The target is a DUF4166 domain-containing protein from Myxococcota.

Target sequence: MPAPHCQLAEGAQARAREQPHRAYYLSCVGRWRCELDMRITDTERLRHSEMPLLDRVALRLVSAWPAWLGRLRLDTSVHFEGPVVVHTTRVRWLGLPMMLSVERIEFDDDGRSFTLEGEQRVAPLWWRARAVVGAGEVDEDTEHARYRLTWLGAPLQQSTIRGADALALHQLGPGFEGTQHLRRLSGDLP

Starting minibinder sequence: DLEEFFRFFFDAFFDVLPDSDDRLYDRFFSPEFYEKLREAIRNNPDFRAEDFFRFFFDFFDEFR

Computed backbone of the complex, before any changes:
């Protein structure tokens, strides 16, 4: 028989098969490297948004981040803690932690819907968490998730498309648009 | 190099500040800010963009 952690994984897989929205997130389990493409689409909307000034500045910096400064490194991990999905994103630059986001996803009994709660921390203000709150659903094809959330004080629409070995996220906020392309980290894989 | 970084960084503030509040920019980049920045650069002969981010975040730690 497999080790106890394998038995727990089998139980989670059985629940995922019975609840399609969980099956979607089970397919997302693992560690991912993100490539971010952030664009400011309407500067006036961003300027007058509910987003705090330093967060608006951060978006503006990321949207035009020059290659000569060195890369921003974005990593995402997804795992289950019992019935809850934990989604963690870290941003680093030259070894410096720049952002940490931890989001917890809880599934509704309808096989489709979920709620999301989390915290976001941006260096150097690590003691000051910004709440993330949202809700969404997984599409019938179990390859798309769509949701809305409050992010950095502003409303954000987000969609996620699951490919075979990739994830693509599209984000729409007040005056900005982001796309993340995630590839699975292959460190221990065959 | 450092001059290009300063232009890049400070332009970000201009781009996202409301037009009606030029005084907010001056609050962030006061004479005290510049005097302390000059001191930080003087105390570190190899001052780079990374050091500026540390300085900047430390200077505005008063938001605690």

All structures and binding effects described here are computed predictions, not measurements.

The first variant, F5Y/F28V, alters two binder phenylalanines: F5 in helix 1, which lies against the target's W68 and L69, and F28 in helix 2, which touches the target's L53. Computed binding drops sharply, and no reliable complex is predicted. An added hydroxyl may suit the nonpolar patch poorly, or valine may be too short to reach the target's L53; the pair cannot distinguish these causes.

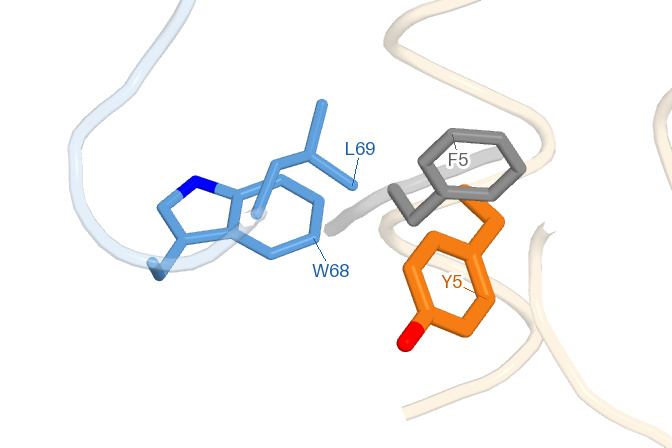
F5Y beside the target's W68 and L69, with the old side chain gray, the new one orange and target residues blue. Only one of the repeated predictions is pictured each time, with dashes for its possible hydrogen bonds; the text goes by what most predictions agree on, which may be fewer bonds.

F14R replaces a helix 1 residue that only grazes the target's R47. Computed binding holds about steady, and the starting design remains the running best. Arginine makes the same marginal contact, suggesting that this position contributes little to the interface.

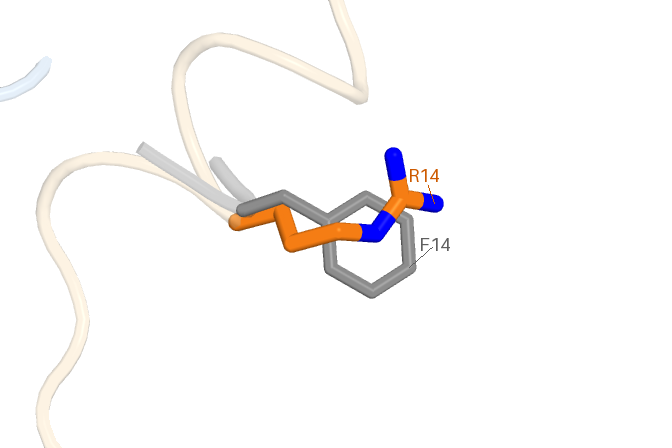
F14R, with no target residue near enough to be drawn.

In A12P/P18Q, the helix 1 alanine being replaced sits against the target's R60 and L61, while the loop proline brushes the target's R47, H48 and R56. Computed binding goes down steeply, leaving no dependable pose. Proline lacks the amide hydrogen that a helix needs and may distort helix 1, although the loop substitution could also contribute.

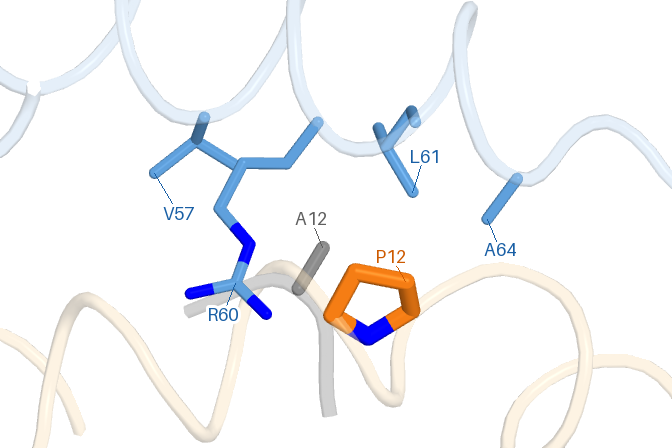
A12P with the target's V57, R60, L61 and A64.

F9L acts alone on a helix 1 ring that contacts the target's L61. The result is a large fall in computed binding, with no credible placement of the binder. Leucine is also hydrophobic, so the size or flat shape of phenylalanine probably matters, either at the interface or within the binder's own core.

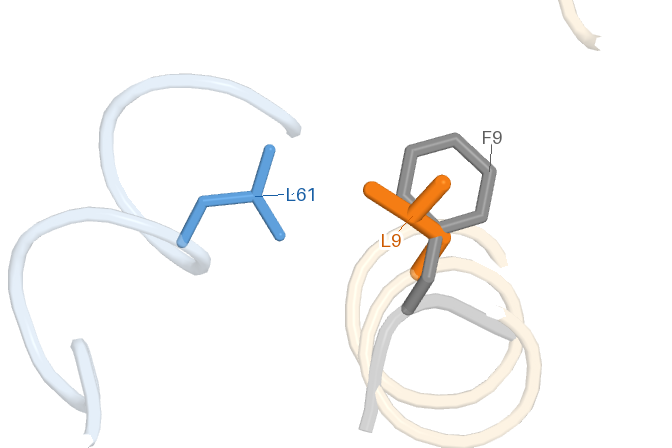
F9L next to the target's L61.

A12L/F57R changes the alanine facing the target's R60 and L61, together with a helix 4 ring resting on the target's A123 and P124. Computed binding goes far down, and the docking becomes uncertain. Leucine may crowd a space suited to alanine, while arginine brings charge to a nonpolar contact. Either could be responsible.

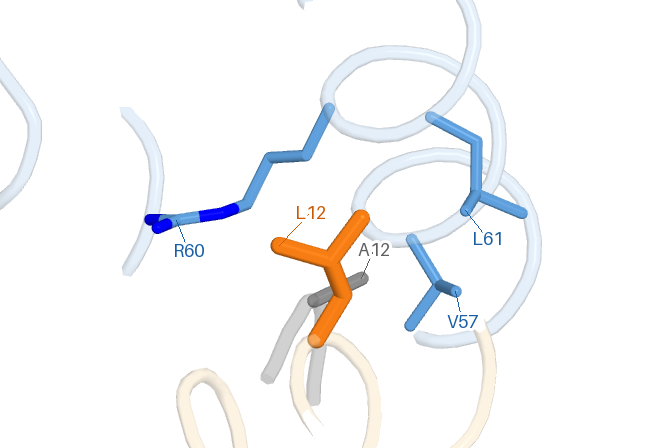
A12L near the target's V57, R60 and L61.

F9T/F53V removes the ring on the target's L61 and a helix 4 ring that meets the target's W65 and W93. Again computed binding falls heavily, with no trustworthy complex. Both replacements are small and β-branched, and probably leave gaps. Since F9L alone causes a large loss, this variant says little about position 53.

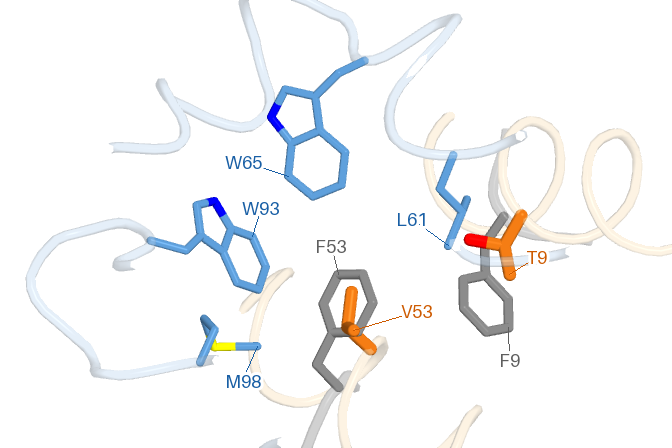
F53V and F9T with the target's L61, W65, W93 and M98.

The next variant is V16T/E50R. At the end of helix 1, V16 touches the target's R56, V57 and R60 and forms a backbone hydrogen bond to that R56; in helix 4, E50 lies on the target's W93 and L96. Computed binding declines greatly, and no pose is well supported. Threonine puts a hydroxyl in place of a methyl group and arginine reverses a charge, but their effects cannot be separated.

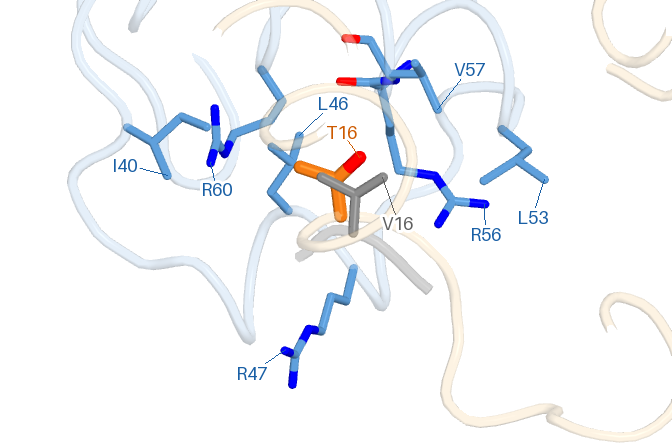
V16T, overlaid on the earlier design's pose, with target residues including R47, R56, V57 and R60.

F28W enlarges the helix 2 ring that touches the target's L53. Computed binding goes up by a wide margin, and this variant becomes the running best. Tryptophan keeps that contact and also reaches the target's L54, P124 and L125. Its larger ring appears to bridge two nonpolar patches, one on a helix and one on a loop.

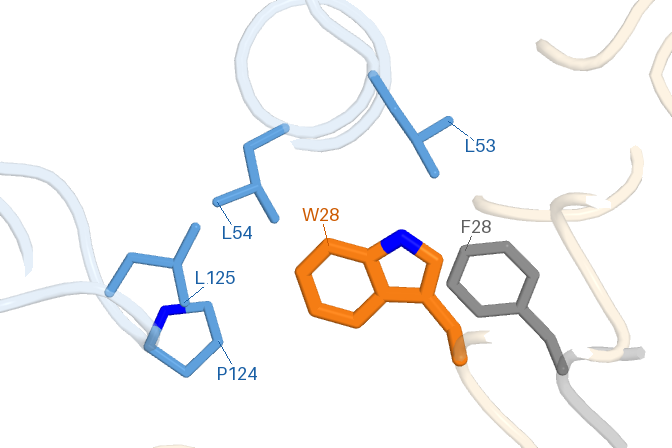
F28W among the target's L53, L54, P124 and L125.

With W28 in place, E4D shortens an acidic helix 1 side chain lying against the target's W68. Computed binding scarcely moves, so the substitution is not kept. Aspartate still touches the ring, and the extra methylene of glutamate seems dispensable.

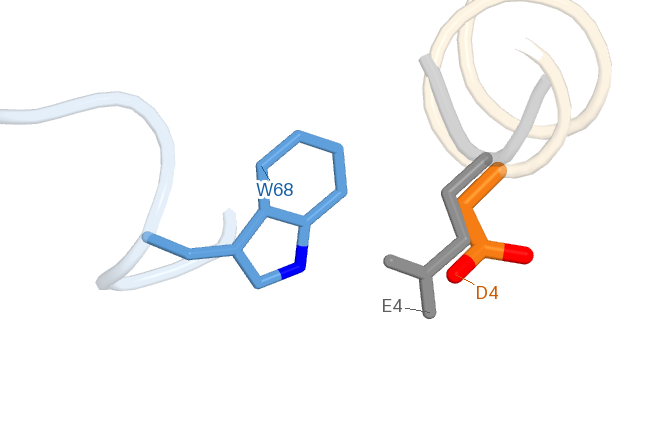
E4D beside the target's W68.

F13V/F53L replaces two rings with aliphatic groups. In the running best, F13 of helix 1 contacts the target's L53 and V57, and F53 contacts the target's W93 and M98. A steep drop in computed binding follows, without a reliable pose. Both positions stay hydrophobic, so lost volume or shape at one or both is the likely cause.

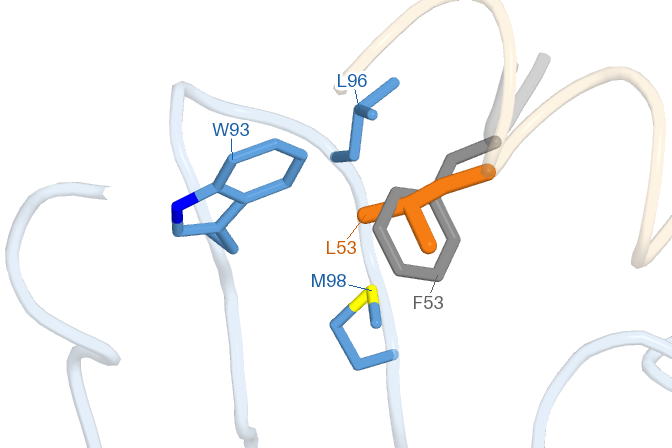
F53L, overlaid on the earlier design's pose, with the target's W93, L96 and M98.

L17V changes a loop residue that touches the target's L53 and hydrogen-bonds through the backbone to the target's R47. Computed binding is essentially unchanged, and leucine stays. Valine only skims the target's R47, L53 and R56, while the binder's F63 gains a contact with the target's W127. The gain may offset the loss.

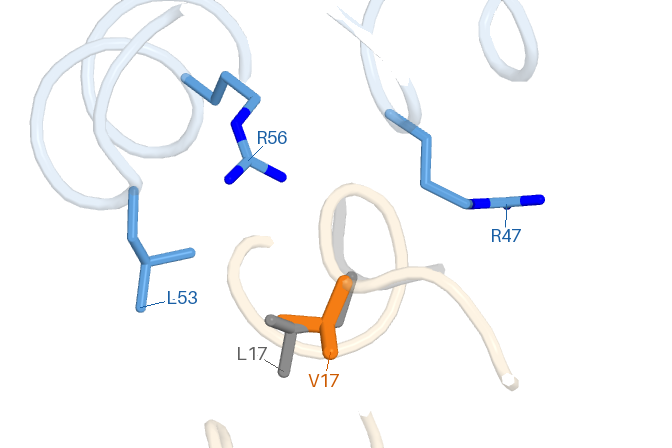
L17V with the target's R47, L53 and R56.

A49L/E50F alters neighbors in helix 4: A49 lightly touches the target's L69 and W93, and E50 now rests on the target's W93 and L94. Computed binding goes down severely, and the binder has no convincing position. Although this surface is hydrophobic, it may lack room for the added bulk, or the glutamate may have a role that its contacts do not reveal.

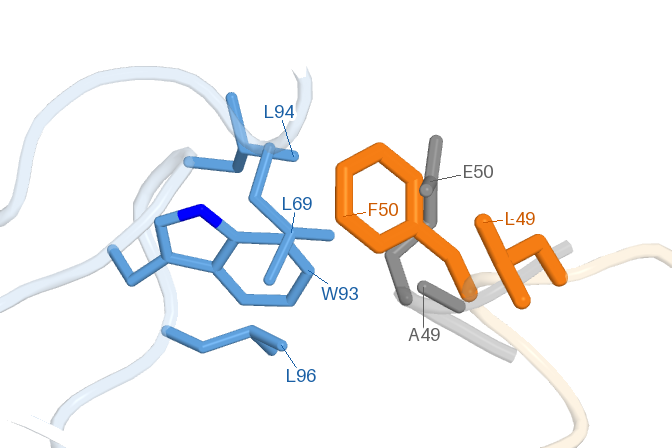
E50F and A49L, overlaid on the earlier design's pose, with the target's L69, W93, L94 and L96.

E50P/F56D changes the same glutamate and a helix 4 ring that now contacts the target's P124. The fall in computed binding is large, with no dependable complex. Proline could disturb the helix, and aspartate would place charge against a nonpolar residue. All three variants that replace E50 fare badly, but each carries a second substitution.

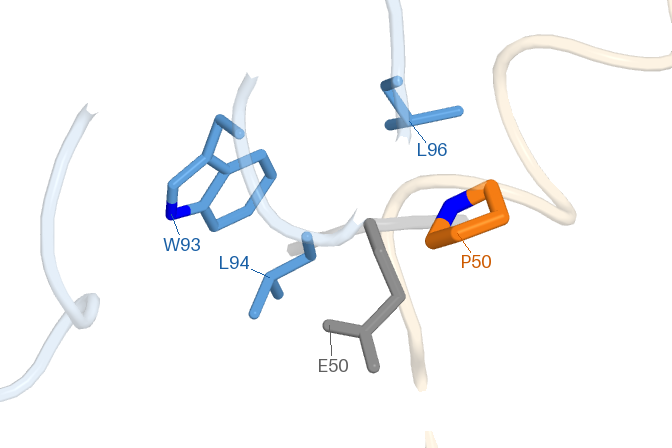
E50P, overlaid on the earlier design's pose, with the target's W93, L94 and L96.

P18N/D21E lies in the loop after helix 1, where P18 now rests against the target's R47 and H48 and D21 has no consistent target contact. Computed binding rises, making this the running best. N18 touches the target's R47 and hydrogen-bonds to its backbone, while E21 reaches the target's L53 and forms a salt bridge with the target's R56. Elsewhere, the binder's E4 gains a hydrogen bond to the target's W68 and F13 picks up the target's L54, but the binder's L24 and W28 lose the target's L53 and L125, respectively. The new polar contacts plausibly explain the rise, though neither substitution is tested alone.

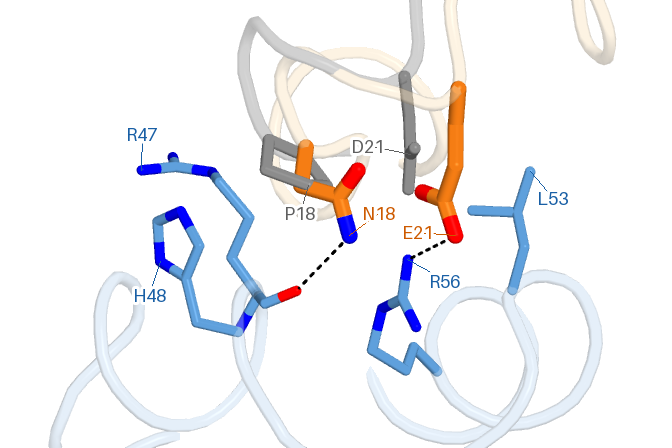
P18N and D21E with the target's R47, H48, L53 and R56.

D11E lengthens a helix 1 residue that has no lasting contact with the target. Computed binding stays about level, and the running best stands. Glutamate finds no steady partner either, and the binder's F13 loses contact with the target's L53 at no evident cost.

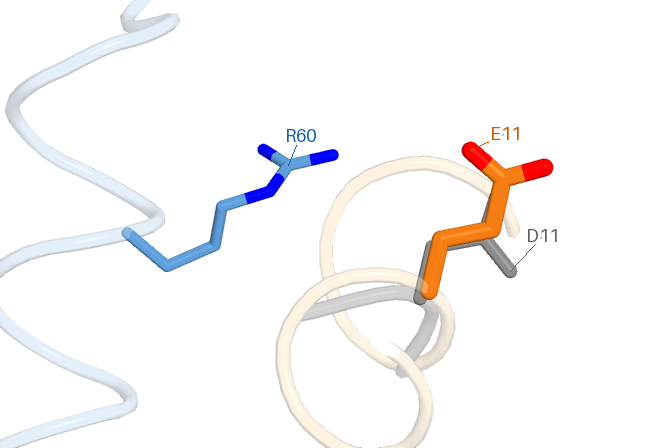
D11E near the target's R60.

In F13Y/A49E, the original ring sits on the target's L53, L54 and V57, and the alanine now lies against the target's W93. Computed binding plunges, and no pose can be trusted. Each substitution brings a polar group to a hydrophobic surface, so either may incur a cost for shedding water.

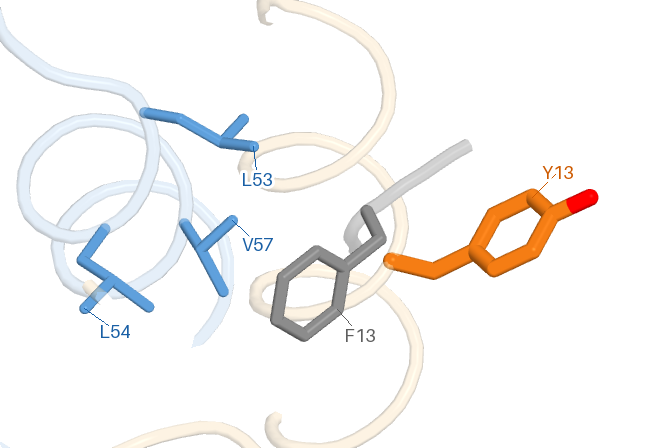
F13Y, overlaid on the earlier design's pose, with the target's L53, L54 and V57.

F13A/R64P removes that same ring and replaces the binder's C-terminal arginine, which touches the target's W127. Computed binding is much lower, with no reliable placement. Alanine probably leaves a cavity, although the proline may also matter. The results with valine, tyrosine and alanine are all consistent with a preference for phenylalanine at position 13, but none isolates it.

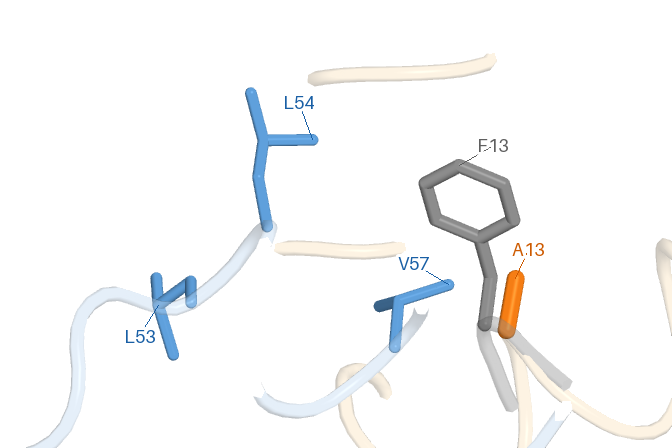
F13A with the target's L53, L54 and V57.

F57V/F60M changes two helix 4 rings: F57 now touches the target's M98, A123 and P124, and F60 touches the same proline. Computed binding goes up, and the variant becomes the running best. V57 and M60 both retain contact with the target's P124, and M60 adds a backbone hydrogen bond to the target's W127. Position 57 gives up its other contacts, and the binder's F53 loses one with the target's W65. Less bulky nonpolar groups may let the helix settle closer to this loop, but the credit belongs to the pair.

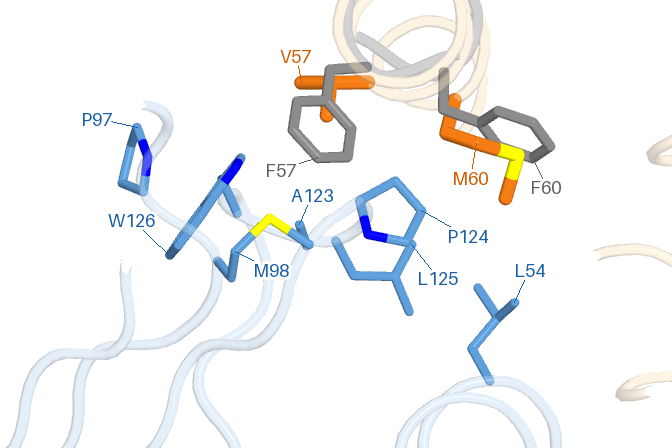
F57V and F60M with target residues including M98, A123, P124 and L125.

The best design overall carries P18N/D21E/F28W/F57V/F60M. Its interface is predicted with confidence, and its computed binding is far above that of the start.

Final sequence: DLEEFFRFFFDAFFDVLNDSEDRLYDRWFSPEFYEKLREAIRNNPDFRAEDFFRFFVDFMDEFR

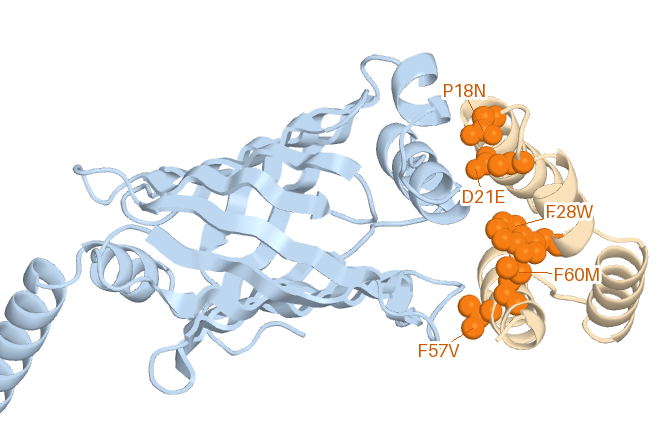
The final complex, with the target pale blue, the binder pale orange and the side chains that differ from the start as orange spheres.

The predictions favor a closely fitted hydrophobic face with polar contacts at its edge. In binder helix 1, phenylalanines at 5, 8, 9 and 13, together with A12 and V16, cover the target's surface from L53 to L69. Only F9 among these is tested alone, and even leucine cannot replace it. Tryptophan at binder position 28, on the target's L53 and L54, gives the clearest single gain. In helix 4, the favored arrangement keeps A49, E50 and F53 on the target's W93 and places F56, V57 and M60 on the target's P124.

At the edge, the predictions favor acidic binder residues at 15 and 21, paired with the target's R60 and R56, and an asparagine at 18 that hydrogen-bonds to the backbone of the target's R47. Binder positions 4, 11, 14 and 17 tolerate the substitutions tried. Mostly on the evidence of paired substitutions, the predictions disfavor prolines in helices, added bulk at 12 or 49, smaller side chains at 9, 13 or 53, and new polar or charged groups on the hydrophobic face.